Reading substitutions in a nanobody against ribosomal protein bS20

The target is bS20 from Nitrospirota, a protein of the small ribosomal subunit. The site considered here is mostly helical, lies toward the C-terminus, and mixes basic, polar and hydrophobic side chains.

Target sequence: MVTKRTTVKKRSRSVLKRIRQNEKRRLRNQAWRTRIKTVVKKVEELIVKNDKESVKTALNEAIKVINRAASKGIIHKNAASRKISKLMRKLATVN

The binder is a 126-residue nanobody, starting from: QVQLVESGGGPVEAGGSLRLSCAASGRGVSLYNSAWFRQAPGKEREFLSVLISGFSTPSIADSVKGRFTMSRDPAKITVYLQMNGLKPEDTAVYYCAAMVKRRVGGSVVDVSPLDWGQGTQVTVSS

The two are predicted to dock like this:
């Protein structure tokens, strides 16, 4: 609702502070989600290349990133479990 | 480096049960994220279950849901695969894969790369 008051500084400052805090959290959460996609993509690319040692290293990094995101509340713990399960299933195709 | 050792395999009659174990060698180690797989002769390696650190409930593959369960000891040194209602089609080498936390002076200093055990044979006779 738009206010008609001539003095808005006190409410504007409080509202602006909350907006800045919300945006900071949104950008942080977006950065975590992007990092998850990046580490998952790297694992999938290495699986296609059948590079067993690089897959192991990349998978460990991906699992670490996904677990940290879950502990920070960026993604739900059930979503983290499903993401890791999917990667572990793809790992079964690499000898 | 840390070794993963599976045990508890062997011959079993159809309808029977087995409990497989997987443990990490070394001092100050615990399992962080762990999974069970199996591979029958001439077939692809099949995912069975995963237990993620911080979760109490494993994710179980649909093919064995209701028959297999996964658990971990309170000290997080050993993970288990409980297999019930075994069938001849469950005959395979069973592998665990896990990430391992290492502690020095009580503090976690490292999480080792995911690695595989050598496997334990399960043979289900009819």

Residues are numbered sequentially along each chain, not by an antibody scheme. All structures and outcomes are computed rather than measured, with changes in binding reflecting how a model rates each predicted interface. Each variant is built on and compared with the current lead, the best design so far. Initially that is the starting design, which the model cannot place reliably on the target.

What does changing binder Leu114 to Phe, in CDR3, do?

Prediction: The substitution is tolerated, scoring about level with the starting design, which remains the lead. The side chain becomes larger and aromatic, but neither version settles into a dependable pose, so there are no contacts to compare.

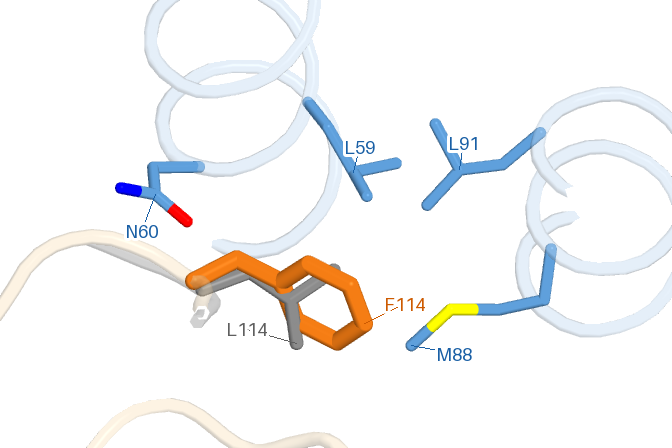
Leu114 to Phe beside target Leu59, Asn60, Met88 and Leu91, with the old side chain gray, the new one orange and target residues blue. Each close-up shows one of several predicted models, with close polar atoms joined by dashes; a bond that most other predictions lack is treated as absent in the text.

How does Ile52 to Tyr, in the binder's CDR2, fare?

Prediction: It scores below the current lead and is dropped. A branched aliphatic side chain gives way to a bulky phenol, but with both poses uncertain, the loss cannot be traced to a contact.

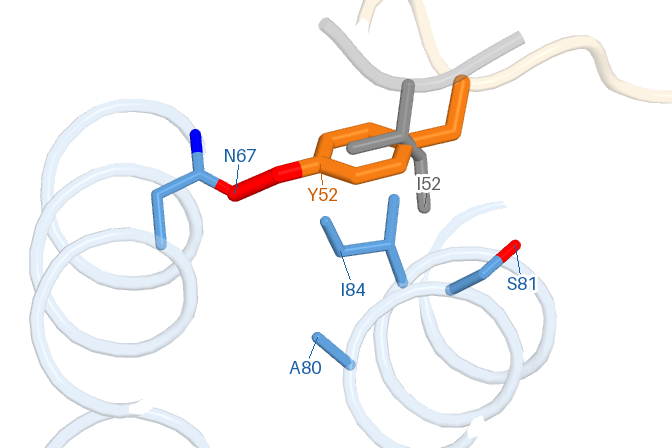
Ile52 to Tyr with target Asn67, Ala80, Ser81 and Ile84.

What follows from Ser112 to Lys in CDR3?

Prediction: The variant is a poorer predicted binder and is set aside. Added positive charge may be unwelcome on a target rich in lysine and arginine, though there is no reliable pose to support that inference.

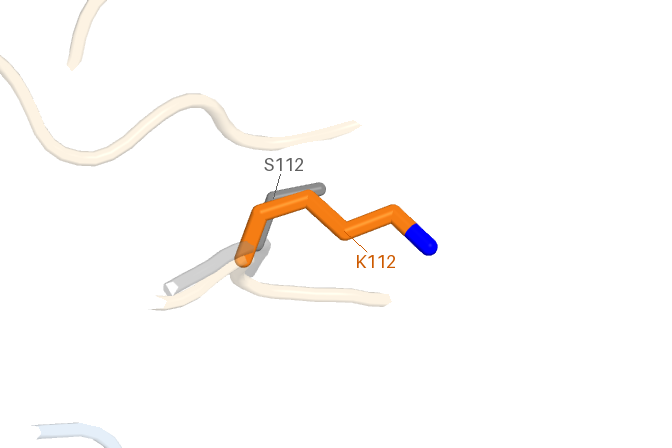
Ser112 to Lys, with the old binder overlaid on the new pose and no target residue near enough to draw.

And Asn33 to Arg, in CDR1?

Prediction: This is a predicted loss, so the starting design stays. A long cation again replaces a small neutral side chain. Charge or size could be responsible, but the binder's placement remains unresolved.

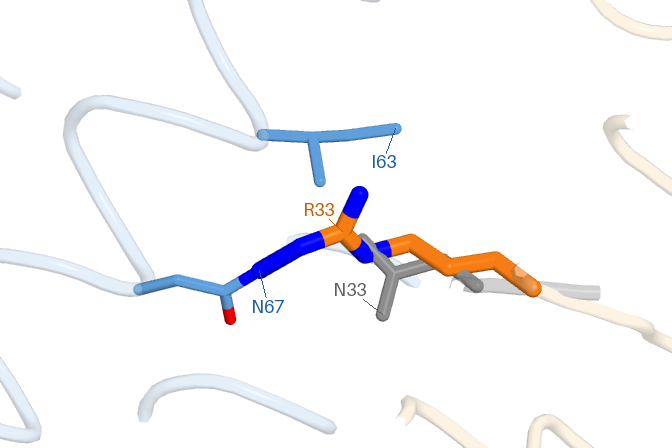
Asn33 to Arg with target Ile63 and Asn67.

What happens when Leu31 to Ile in CDR1 is combined with Met99 to Gln, Asp110 to Ala and Ser112 to Thr in CDR3?

Prediction: The modelled interface improves greatly, and all four substitutions enter the new lead. A well-defined pose now appears. Binder Gln99 hydrogen-bonds to target Asn60, using an amide that methionine lacks, and binder Thr112 grazes the same residue. Ile31 and Ala110 make no consistent contact with the target. Polar pairing with Asn60 is a plausible contributor, but no single substitution can be credited.

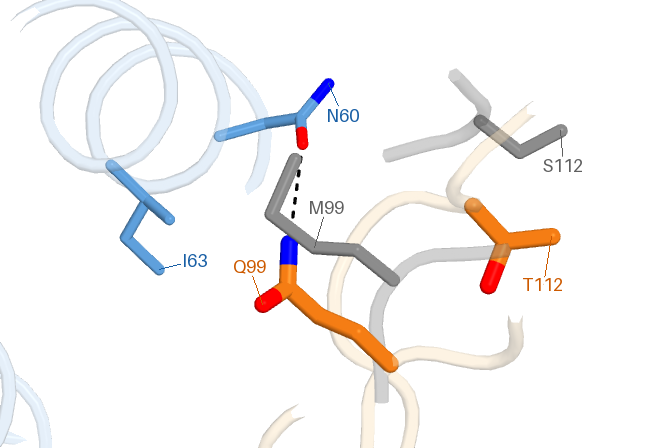
Met99 to Gln and Ser112 to Thr with target Asn60 and Ile63.

In this background, what does Leu114 to Phe do?

Prediction: It is strongly damaging in the model and is not kept. Binder Leu114 rests against target Leu59, Met88 and Leu91, whereas Phe trades Leu91 for Ile63. Binder Phe47 gains contact with Met88, but Asn33 loses it, Phe37 leaves Leu91, and Arg45 loses its hydrogen bond to the backbone of target Val94. The ring appears to shift the surrounding interface. Its earlier tolerance probably meant little, since there was no defined fit to disturb.

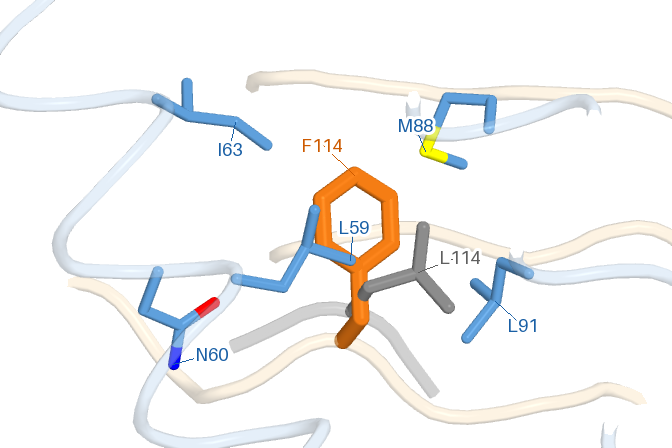
Leu114 to Phe with target Leu59, Asn60, Ile63, Met88 and Leu91.

Does it matter if CDR2's Ile52 becomes its isomer, in Ile52 to Leu?

Prediction: The variant scores far below the current lead and is discarded. Both side chains lie against target Ser81 and Ile84, but neighboring binder Phe55 loses contact with target Asn78. Moving the branch point may alter how the loop sits, although this small contact change hardly explains so large a drop.

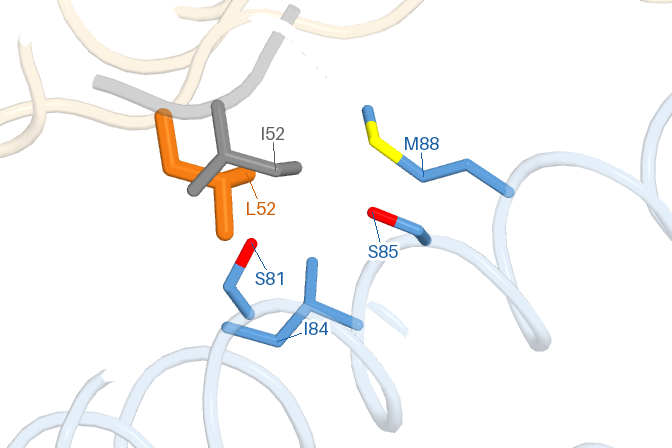
Ile52 to Leu with target Ser81, Ile84, Ser85 and Met88.

What about Val50 to Met, also in CDR2?

Prediction: The modelled interface deteriorates sharply, so Val stays. Binder Val50 nestles against target Ser85 and Met88, while the Met variant has no trustworthy pose. The likely reading is that this spot has room for a short hydrophobic side chain but not a long one.

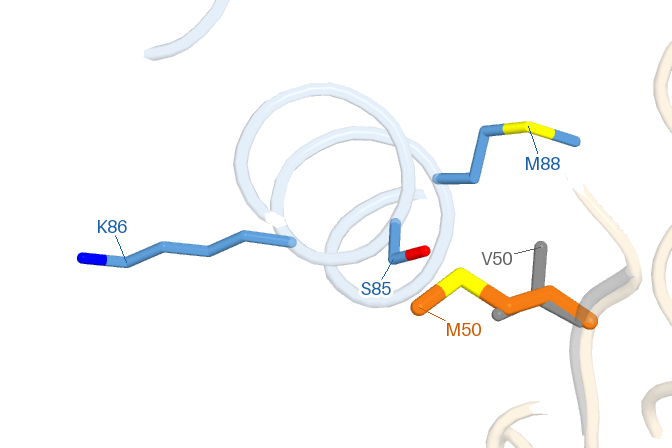
Val50 to Met near target Ser85, Lys86 and Met88, with the variant overlaid on the earlier design's pose.

How does the binder respond to Phe55 to Gly in CDR2?

Prediction: The result is a large predicted loss, and the lead is unchanged. The Phe ring lies along target Lys77, Asn78 and Ser81, and with Gly the model no longer finds a firm placement. Glycine both removes the side chain and loosens the backbone, and either could matter.

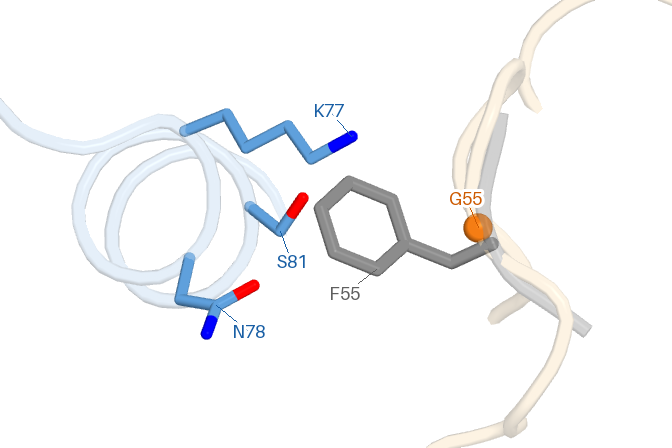
Phe55 to Gly with target Lys77, Asn78 and Ser81.

What is the effect of Leu114 to Gly in CDR3?

Prediction: This is a much poorer predicted binder and is rejected. Packing against target Leu59, Met88 and Leu91 gives way to a faint touch on Lys52. As with Phe here, binder Asn33, Phe37 and Arg45 lose their respective contacts with target Met88, Leu91 and Val94. Similar damage from a larger and a smaller residue suggests that leucine's fit helps position the rest of the binder.

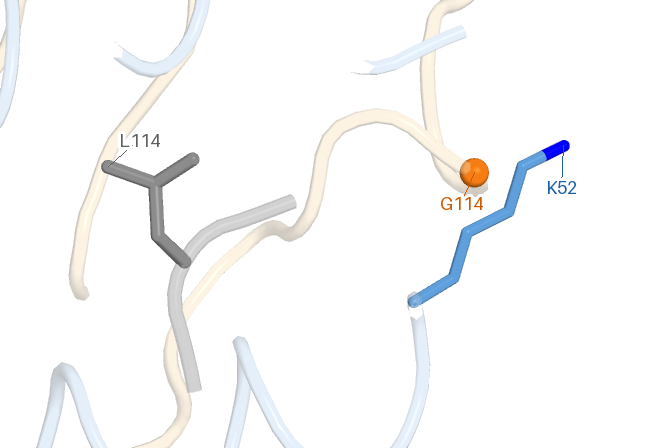
Leu114 to Gly with target Lys52, the old binder overlaid on the new pose.

What comes of combining Tyr32 to Trp in CDR1, Ile52 to Pro in CDR2, and Leu114 to Ile and Asp115 to Trp in CDR3?

Prediction: The set scores below the current lead, and none of it is retained. Binder Trp32 packs against target Asn67 where Tyr made a hydrogen bond. Pro52 keeps target Ser81 but loses Ile84, and Ile114 keeps Leu91 while exchanging Leu59 and Met88 for Ile63. Trp115 gives up Asp's salt bridge to target Lys56 without a lasting replacement. Binder Asn33 and Arg45 also let go of target Met88 and Val94. The blame cannot be divided among these changes.

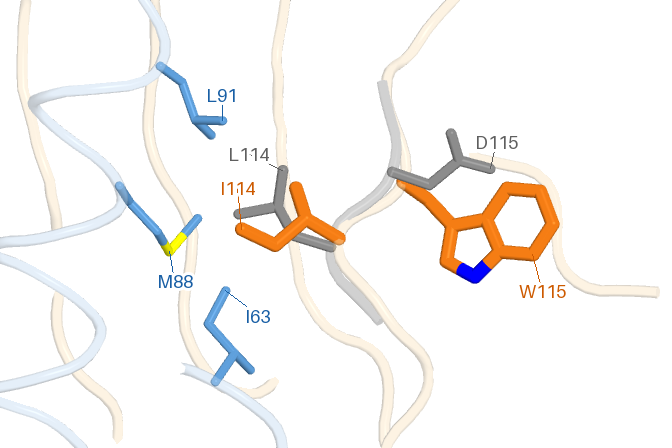
Leu114 to Ile and Asp115 to Trp with target Ile63, Met88 and Leu91, the old binder overlaid on the new pose.

What does Ser34 to Ala, in CDR1, change?

Prediction: It is predicted to be advantageous and joins the lead. Both residues only brush target Met88, so the contacts do not explain the gain. Removing a hydroxyl may suit this nonpolar neighbor or help the binder's own packing.

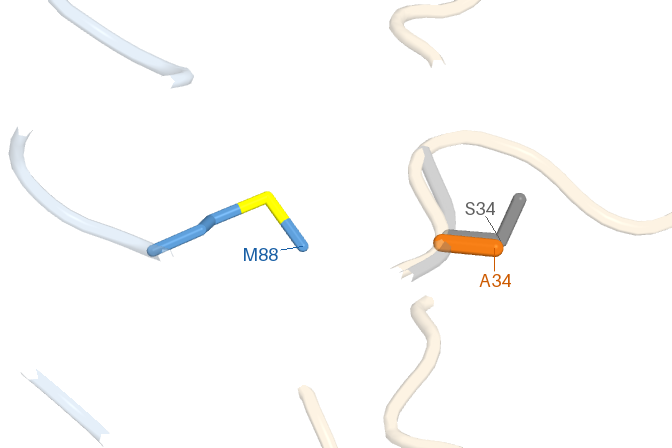
Ser34 to Ala with target Met88.

How do Asn33 to Tyr and Ala35 to Ile in CDR1 fare together with Phe55 to His in CDR2 and Asp115 to Asn in CDR3?

Prediction: The modelled interface deteriorates severely, and the set is dropped. In the lead, binder Asn33 packs against target Met88 and Ala35 skims it, Phe55 covers Lys77, Asn78 and Ser81, and Asp115 pairs with Lys56. The variant has no dependable pose. Crowding near Met88 is one possible cause, but the altered ring and lost charge cannot be excluded.

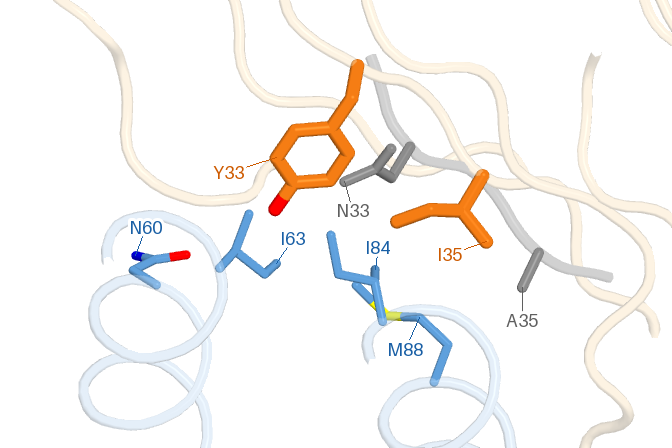
Asn33 to Tyr and Ala35 to Ile with target Asn60, Ile63, Ile84 and Met88.

With Ala34 in place, what does Ile52 to Leu do?

Prediction: It again scores far below the current lead, so Ile remains. This time binder residue 52 moves from target Ser81 and Ile84 to Leu59 and Asn60, suggesting a different docking arrangement, and Phe55 again loses target Asn78. Losses in both backgrounds imply that shape matters here beyond hydrophobicity.

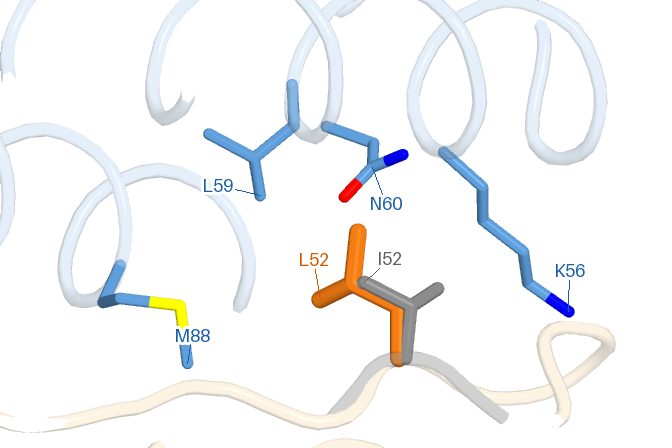
Ile52 to Leu with target Lys56, Leu59, Asn60 and Met88, the old binder overlaid on the new pose.

What results from Pro113 to Ile in CDR3?

Prediction: The variant is a better predicted binder and becomes the lead. Pro113 packs against target Lys56, whereas Ile makes no persistent target contact. Elsewhere, binder Arg45 gains a hydrogen bond to the backbone of target Ala92, and Gln99 gains packing on Ile63. Binder Tyr32 loses its hydrogen bond to target Asn67, and Leu114 leaves Leu59 and Met88. The benefit is probably indirect, with removal of proline's backbone constraint letting the loop resettle.

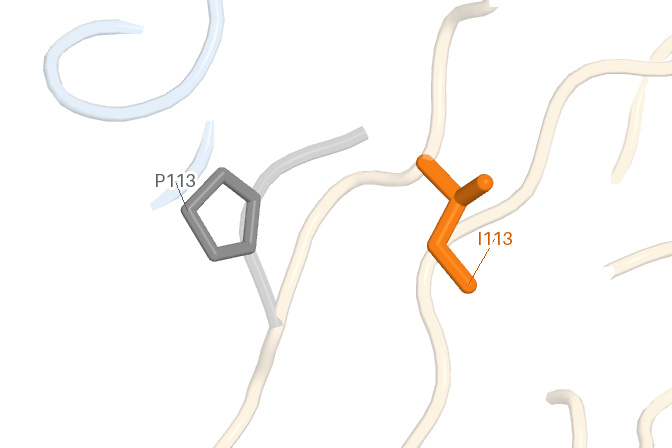
Pro113 to Ile, with the old binder overlaid on the new pose and no target residue within drawing range.

What does Phe55 to Thr, in CDR2, do?

Prediction: It is tolerated, scoring about the same as the current lead, which keeps Phe. Packing along target Lys77, Asn78 and Ser81 shrinks to a light touch on Ser81. The ring thus seems dispensable in this background, hinting that glycine's earlier penalty involved backbone flexibility.

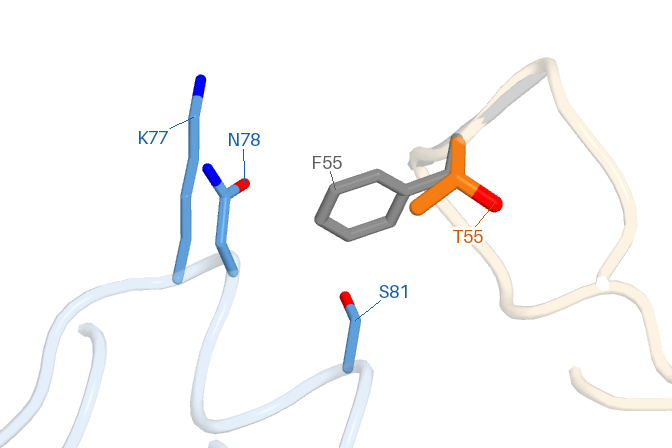
Phe55 to Thr with target Lys77, Asn78 and Ser81.

The best design overall carries Leu31 to Ile, Ser34 to Ala, Met99 to Gln, Asp110 to Ala, Ser112 to Thr and Pro113 to Ile. It scores far above the start and has a confidently modelled interface.

Its sequence is: QVQLVESGGGPVEAGGSLRLSCAASGRGVSIYNAAWFRQAPGKEREFLSVLISGFSTPSIADSVKGRFTMSRDPAKITVYLQMNGLKPEDTAVYYCAAQVKRRVGGSVVAVTILDWGQGTQVTVSS

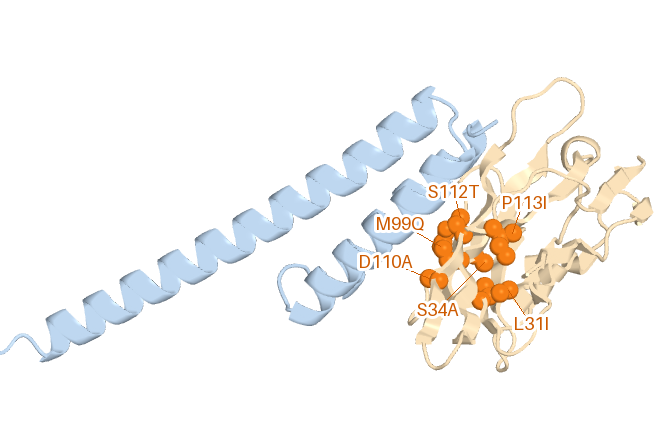
The whole final complex, with the target pale blue, the binder pale orange and side chains that differ from the start as orange spheres.

The predictions favor closely fitted hydrophobic side chains along the target's C-terminal helix: binder Val50 against Ser85 and Met88, Ile52 against Ser81 and Ile84, and Leu114 against Leu91 and Val94. Beside target Met88 they favor modest sizes, with binder Asn33 and Ala34. Neutral polar groups appear to suit target Asn60, which hydrogen-bonds to binder Thr112 and the backbone of Ala110, while Gln99 ends up against target Ile63 and Met88.

The binder's framework also contributes, though it was never varied. Phe37 packs against target Leu91 and Ala92, and Phe47 against Arg89. Arg45 hydrogen-bonds to the target backbone at Ala92 and Val94, and Trp116 does so at Val94 while resting on Asn95.

The predictions prefer Ile to Pro at binder position 113 and accept Phe or Thr at 55. They argue against Gly at 55 or 114, Phe at 114, Met at 50, and Leu or Tyr at 52, and more tentatively against added positive charge at 33 or 112.